# Side-chain swaps in a minibinder against an Alicyclobacillus rRNA methyltransferase

The target is the 16S rRNA (guanine966-N2)-methyltransferase of Alicyclobacillus, an enzyme that methylates RNA of the small ribosomal subunit. The site comprises a proline-containing loop near the start of the chain and the exposed face of a neighbouring helix.

Target sequence: MRVIAGLWRGHPLQSPPGDFARPTTDRVKESMFHLLGPSSPRDTVLDLFAGSGALGIEALSRGAPEAIFADVHPVSLSIVRTNLARLRAEQSVQVWKSDWQKTLCRVLQEERKLSWIFVDPPYAKGLWLPILEWVASHPLHFAKMILESPKQVQLPEQIGRIEMKKNRVYGDIAVTVYEPVAIEEMG

Starting binder, 68 residues: SNISEAEMQFMLEIMRNASADLAAEYGGNQSEEALRLLIEFLKDVFPGFYSEADYELIRRRYREYVAQ

This is the structural model for those sequences.
Amino acid sequence: MRVIAGLWRGHPLQSPPGDFARPTTDRVKESMFHLLGPSSPRDTVLDLFAGSGALGIEALSRGAPEAIFADVHPVSLSIVRTNLARLRAEQSVQVWKSDWQKTLCRVLQEERKLSWIFVDPPYAKGLWLPILEWVASHPLHFAKMILESPKQVQLPEQIGRIEMKKNRVYGDIAVTVYEPVAIEEMG
Amino acid sequence: SNISEAEMQFMLEIMRNASADLAAEYGGNQSEEALRLLIEFLKDVFPGFYSEADYELIRRRYREYVAQ
């Protein structure tokens, strides 16, 4: 897997050998950033299920001022730290050993502004709707939330304060963008 | 084996860093726990890609690495 654009364009991200045998992962990453649009993030980006850190690192490469990488798995966190060290990118980064709910609670409690929230959870746990419900019911400050899911997962067009702006299907995967409802739309 | 020397060195580095992080959190020597977690991770994330011989090679190389 490689950084697609920005400061580190073309740099390889180190991963266990099996990762390079999954070219669909690179295509899904390209699609996620395409749907986020051309603007660079102005505030912190959150990689809620960091894995190798590919999404958060891509956002930093594209000019994100800070990235938070969260994951529960010690191996994932070690991969993230190793990739960041090799890119010499530690200055604008936080790495949290934290599940998604504790992570979002911490962001809220610390009053952080987020540009992008990447939501690419393990498929077996069905976390998409619980995360949307949590975000809909809390005053989290963010511009865009982008989810990767199996195409069969039904996601609401609107849930409380957030609404679906984009949904694109790529083979068996769907990529979906949510944004806060605009103030004039809320009334 | 599907694992190049460069890839093996990356895995050893990951396990060393994970072992240090676990030791800072839980105390004691965490080298075997870091190894167990890496093997679980590879099985979960890359199912069917690594053979049992690959896993045994990783275990042997890491145990040699920490024994020095």

Nothing here rests on binding measurements; structures and outcomes alike are predictions.

In the starting model, two binder helices and a loop meet the target loop around P16, P17 and G18 and the target helix around V75, I79 and T82. Each candidate applies one or more swaps to the running best, initially the starting binder, and is compared with it.

## 1. M11L, N17S and F49H

For predicted binding, M11L, N17S and F49H together are inconsequential, and none is kept. In binder helix 1, L11 retains target P16 but not P17, and the short S17 loses the hydrogen bond to target T82. In the binder loop, H49 retains target P17 but not G18. Binder I14 also loses its backbone hydrogen bond to target S78. The contacts do not explain why this thinner interface performs about as well.

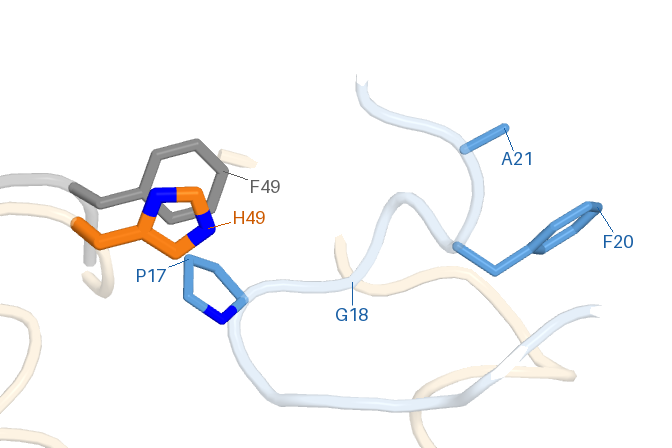
F49H beside target P17, G18, F20 and A21, with the old side chain gray, the new one orange and target residues blue. Here and below, any dashes link polar atoms that lie close in one sampled model; the text follows the consensus of the predictions, so the two can differ.

## 2. F46Y

F46Y, when placed in the running best, leaves predicted binding about where it was. Both rings at this binder loop position rest against target P16, G18 and D19, and the tyrosine adds a hydrogen bond to D19. That bond may only repay the cost of taking polar groups out of water. The swap is set aside.

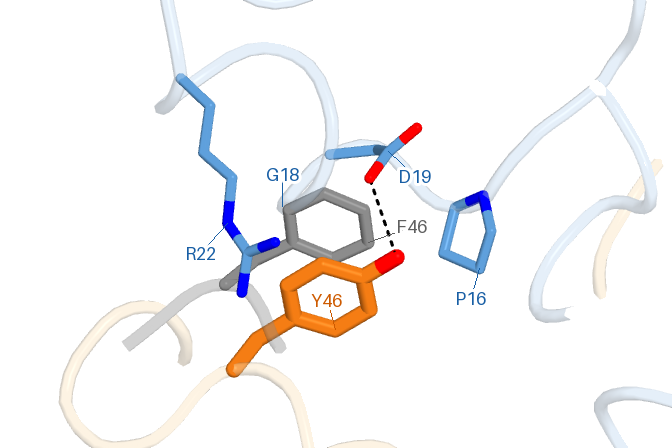
F46Y with target P16, G18, D19 and R22.

## 3. F10W

With F10W, the binder is predicted to hold the target more loosely. F10, in helix 1, spans Q14 and S15 of the target loop and I79, T82 and R86 of the target helix. The tryptophan variant cannot be placed reliably, so its contacts are unknown, although the larger ring may not fit between these surfaces. F10 stays.

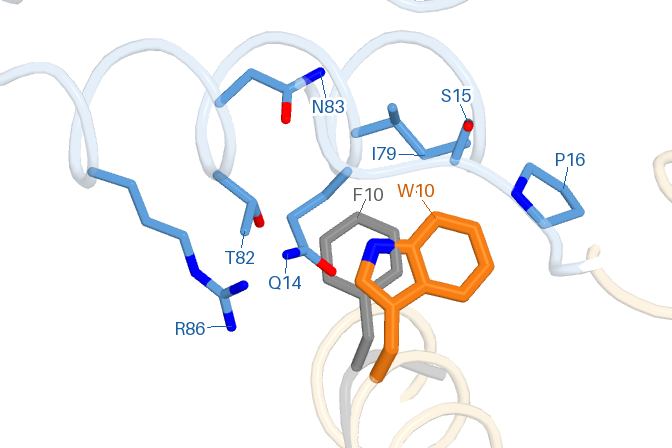
F10W among target Q14, S15, I79, T82 and R86.

## 4. L37M, F41W and V45W

For modelled binding, L37M, F41W and V45W, all in helix 2, make little difference. M37 meets target P74 as leucine does, W41 adds target P16 to the existing H73, V75 and I79 contacts, and neither side chain at position 45 engages the target consistently. Binder I14 gains packing against target S78. The extra contact brings no evident net benefit, and the starting binder remains the running best.

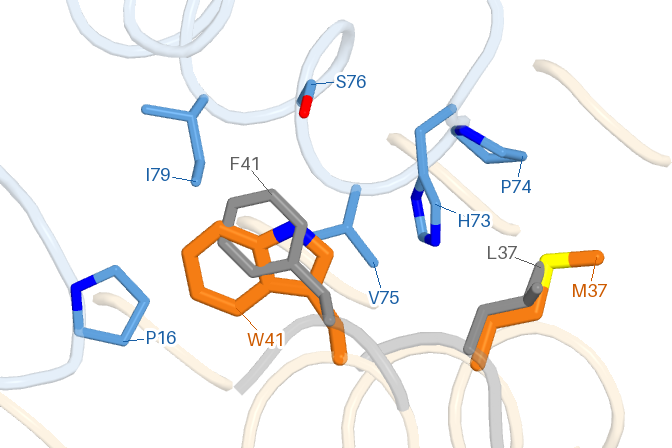
F41W and L37M with target P16, H73, P74, V75 and I79.

## 5. I3M, I14M and Y26Q

I3M, I14M and Y26Q, placed in the running best, shift predicted binding unfavorably and are dropped. Beforehand, I3 near the binder's N terminus only grazes target P17, and Y26 in helix 1 only grazes target K97. I14, also in helix 1, lies against target I79 and makes a backbone hydrogen bond to S78. The candidate yields no dependable model of the complex, so the loss cannot be traced to one swap.

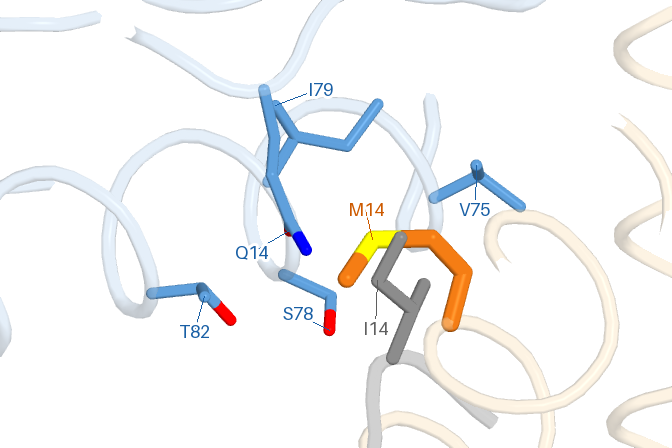
I14M near target Q14, V75, S78, I79 and T82.

## 6. N17H

With N17H, the binder is expected to bind much like the running best. The histidine in helix 1 preserves the hydrogen bond to target T82 and adds packing against R81 and T82, while binder F49 reaches target F20. These gains may be offset by two losses: the bond from binder I14 to target S78, and the salt bridge from binder E25 to target K97. N17 stays.

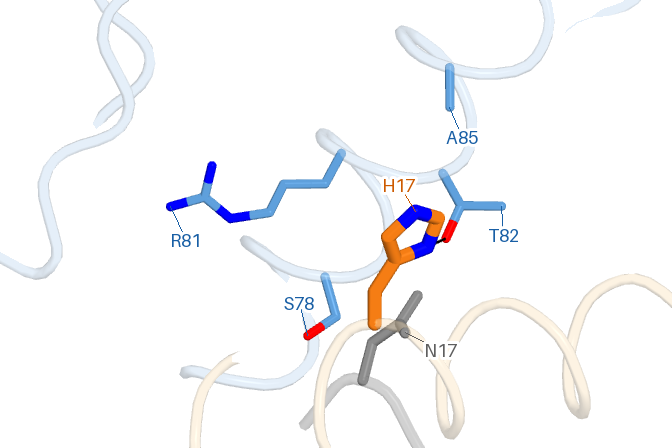
N17H facing target S78, R81, T82 and A85.

## 7. E7A

For computed binding, E7A is essentially neutral and is not retained. Glutamate at this helix 1 position leans on target P17, whereas alanine only skims P16, P17 and G18. In this pose, the glutamate's packing appears to contribute little.

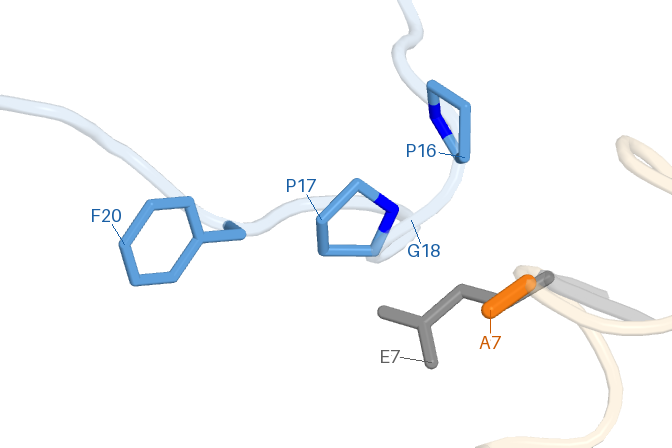
E7A beside target P16, P17, G18 and F20.

## 8. F10L

F10L, introduced into the running best, shifts predicted binding favorably and is carried forward. Leucine keeps target Q14 but gives up S15, I79, T82 and R86, and the binder settles into a different pose. Along helix 1, E7 moves from target P17 to F20, E13 trades packing on target T82 for a hydrogen bond to Q14, and I14 gains target P17 while losing its bond to S78.

Taken with F10W, this suggests that a smaller nonpolar side chain lets the helix seat better, even though the residue itself touches less of the target.

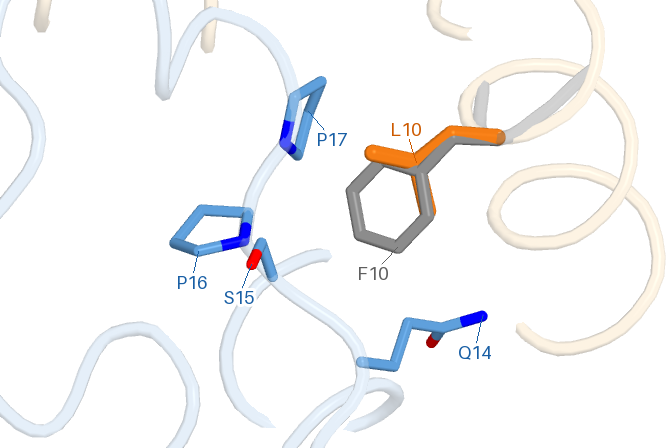
F10L with target Q14, S15, P16 and P17, the old binder superimposed on the new pose.

## 9. L10Q and D44Y

With L10Q and D44Y, the modelled binder attaches more loosely, and neither swap is kept. The polar Q10 only brushes target Q14, S15 and P17, where leucine packs against Q14. In helix 2, D44 now has a hydrogen bond to target H73 and a salt bridge with K125; Y44 replaces these with packing against target P122 and K125. Binder L37, F41 and F49 gain contacts, but losing either the leucine's packing or the aspartate's charge could outweigh them.

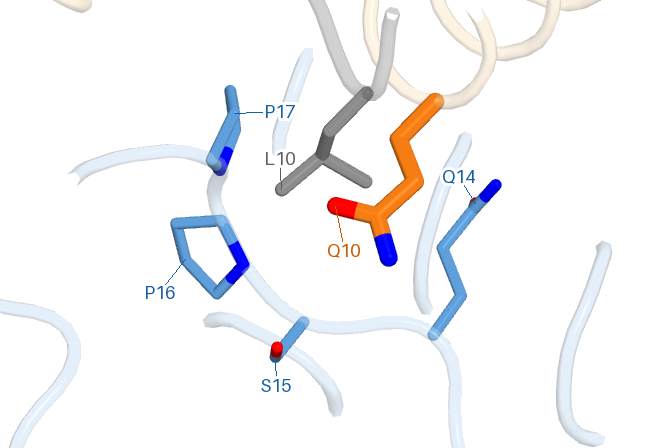
L10Q beside target Q14, S15, P16 and P17.

## 10. L38F and F46Y

For predicted binding, L38F with F46Y is strongly beneficial, and both enter the running best. In helix 2, L38 touches only target V75, whereas F38 reaches both V75 and P17, linking the two halves of the site. In the binder loop, Y46 keeps target G18, adds P16 and hydrogen-bonds to D19. Target P17 regains binder E7 but loses binder F41 and L42, and E7 gives up a hydrogen bond to the target G18 backbone.

Aromatic rings pack well against proline, which may favor F38. F46Y alone is neutral in candidate 2, but that precedes the change of pose, so the credit cannot be divided.

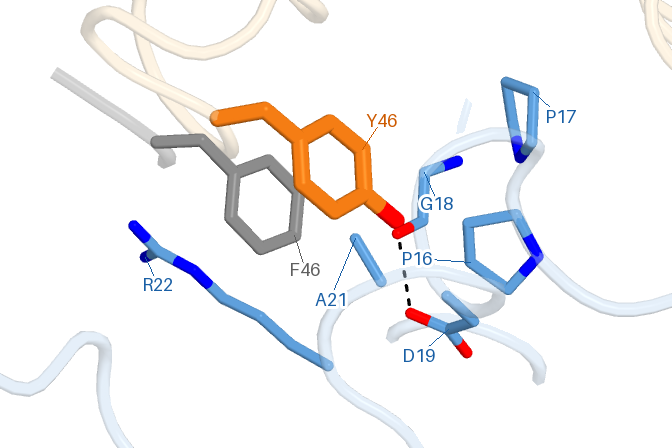
F46Y with target P16, P17, G18 and D19.

## 11. E7D, F41Y and F49Y

E7D, F41Y and F49Y, placed in the running best, shift predicted binding sharply for the worse and are discarded. The shorter D7 loses target P17 and scarcely reaches F20. Both tyrosines keep the contacts of the phenylalanines, Y41 with target H73 and V75 and Y49 with target A21. Hydrogen bonds vanish from binder Y46 to target D19 and from binder Y50 to the target G18 backbone. A poorer hold on the target loop is a plausible cause, although no swap is isolated.

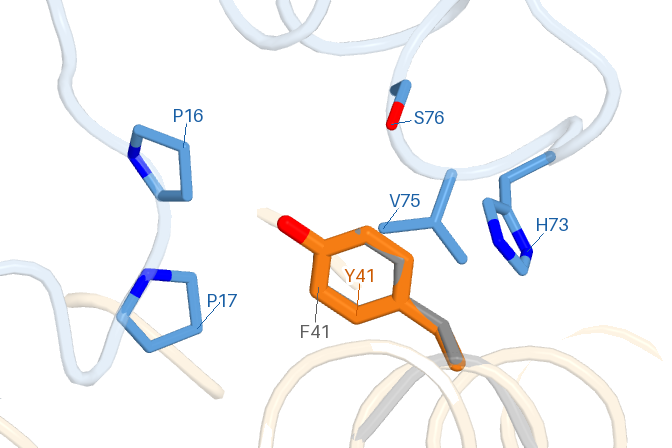
F41Y near target P16, P17, H73, V75 and S76.

## 12. E7Y

With E7Y, the binder is predicted to bind far more loosely, so E7 stays. Tyrosine retains target F20 but not P17. Binder Y46 and F49 gain packing on the target loop, but hydrogen bonds are lost from binder E13 to target Q14 and from binder Y50 to target G18. Since alanine is tolerated here in the earlier pose, the cause may be the ring's bulk more than the missing charge.

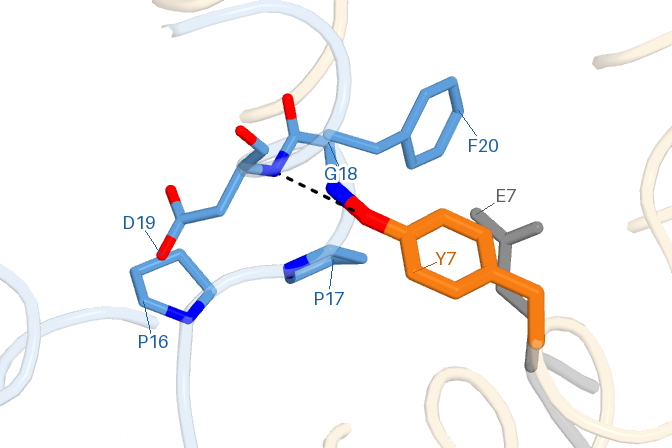
E7Y alongside target P16, P17, G18, D19 and F20.

## 13. A18L, F41Y and F49R

For modelled binding, the combination of A18L, F41Y and F49R is beneficial, and all three are carried forward. In helix 1, A18 hardly reaches target S78, whereas L18 packs against P74 and S78 and makes a backbone hydrogen bond to S78. Y41 adds target P17 to H73 and V75, and binder L42 also gains P17. R49 gives up target A21 and finds no lasting partner.

Binder E7 loses target P17, Y46 loses target P16, and Y50 loses its bond to target G18, which therefore seems dispensable. Better filling beside the target helix may outweigh these losses, but the individual contributions are unresolved. F41Y also appears in candidate 11, showing how little a grouped outcome says about one member.

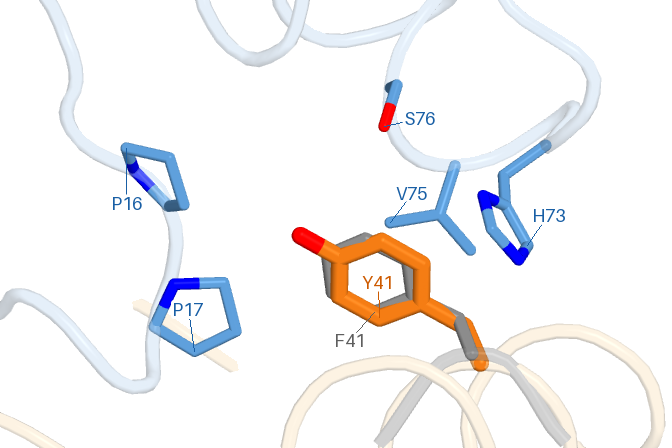
F41Y with target P16, P17, H73, V75 and S76.

## 14. F38Y

F38Y, placed in the running best, moves computed binding in an unfavorable direction and is rejected. Tyrosine keeps target V75 but loses P17. Binder Y41 and L42 also part from that proline, while binder L10 moves onto it from target F20. The added hydroxyl gains no hydrogen bond to the target and probably disturbs a closely fitted nonpolar cluster.

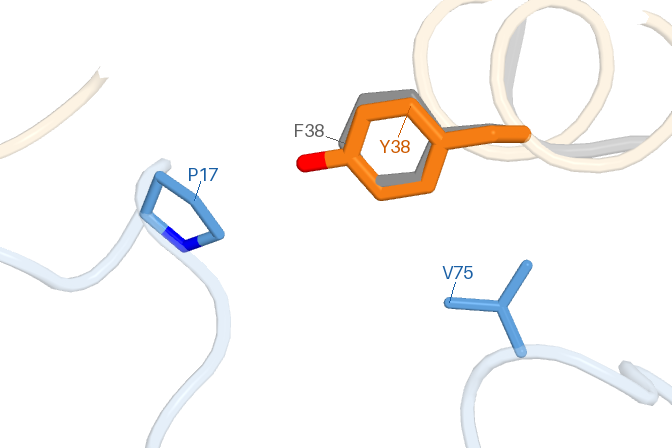
F38Y with target P17 and V75.

## 15. D21E and Y41H

With D21E and Y41H, the binder is expected to hold the target less tightly, and the running best stands. In helix 1, the longer E21 keeps the hydrogen bond to target S78, packs against it and adds a salt bridge with R81. The smaller H41 retains target H73 and V75 but loses P17. Binder L10 gains target S15, while L18 loses target P74 and its backbone bond to S78. The new salt bridge apparently fails to compensate, though either swap could be responsible.

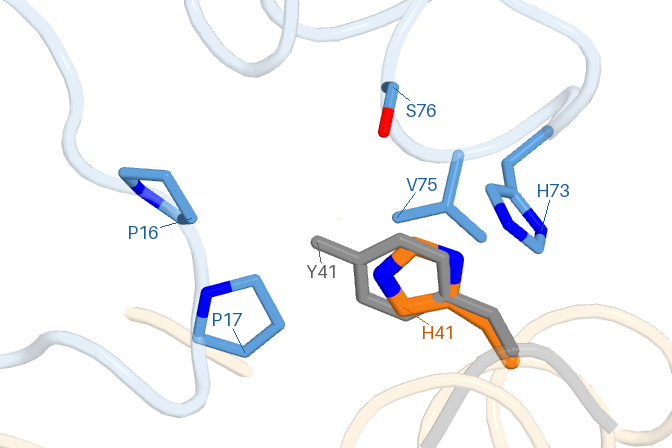
Y41H beside target P16, P17, H73, V75 and S76.

## 16. Y41W

For predicted binding, Y41W is harmful, and Y41 stays. Tryptophan keeps target P17, H73 and V75, adds P16 and I79, and hydrogen-bonds to S76. Target P17 gains binder E7 and L10 but loses L42. These mostly richer contacts do not explain the decline. W41 is tolerated within candidate 4, so any cost of its size probably depends on the pose and its neighbours.

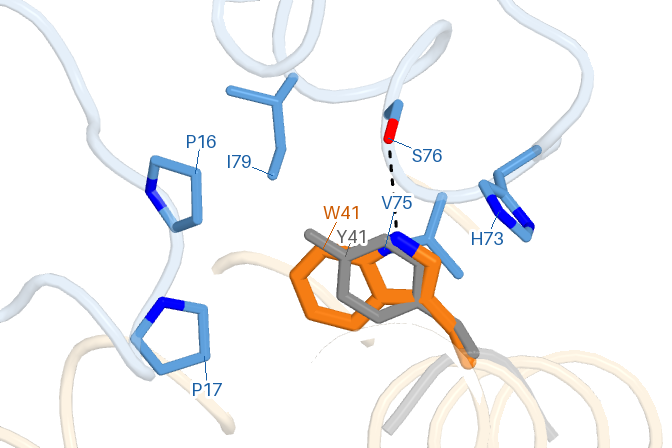
Y41W among target P16, P17, H73, V75, S76 and I79.

## The best design and what the target favors

Candidate 13 is the overall best and is predicted to bind far better than the starting binder. It carries F10L, A18L, L38F, F41Y, F46Y and F49R, and its interface is modelled with confidence.

Final sequence: SNISEAEMQLMLEIMRNLSADLAAEYGGNQSEEALRLFIEYLKDVYPGRYSEADYELIRRRYREYVAQ

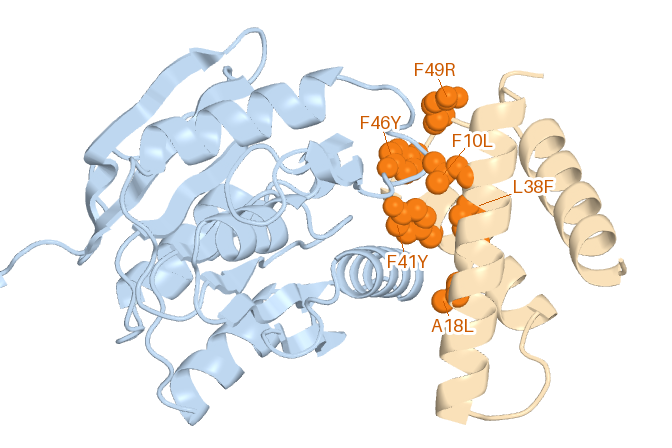
The whole final complex, with the target pale blue, the binder pale orange and side chains that differ from the start as orange spheres.

The predictions favor a largely nonpolar cluster around target P17 and V75. Binder F38 and Y41 span both residues, while M11, I14 and L42 add packing on the proline. Leucine suits the flanks, at position 10 against target Q14 and F20 and at position 18 against target P74 and S78, although L18 is tested only in combination.

Polar side chains complete the favored interface. Binder E13 pairs with target Q14 and R86, N17 with target T82, D21 with target S78, D44 with target H73 and K125, and Y46 with target D19. Binder position 49 appears not to need a target contact.

The predictions disfavor tyrosine at binder positions 7 and 38, tryptophan at 10 and, in the final setting, tryptophan at 41. Combinations that shorten E7, shrink Y41, or make position 10 polar while removing the D44 charge also fare poorly. Overall, they favor side chains sized to fit between the target's loop and helix over those that simply touch more of it.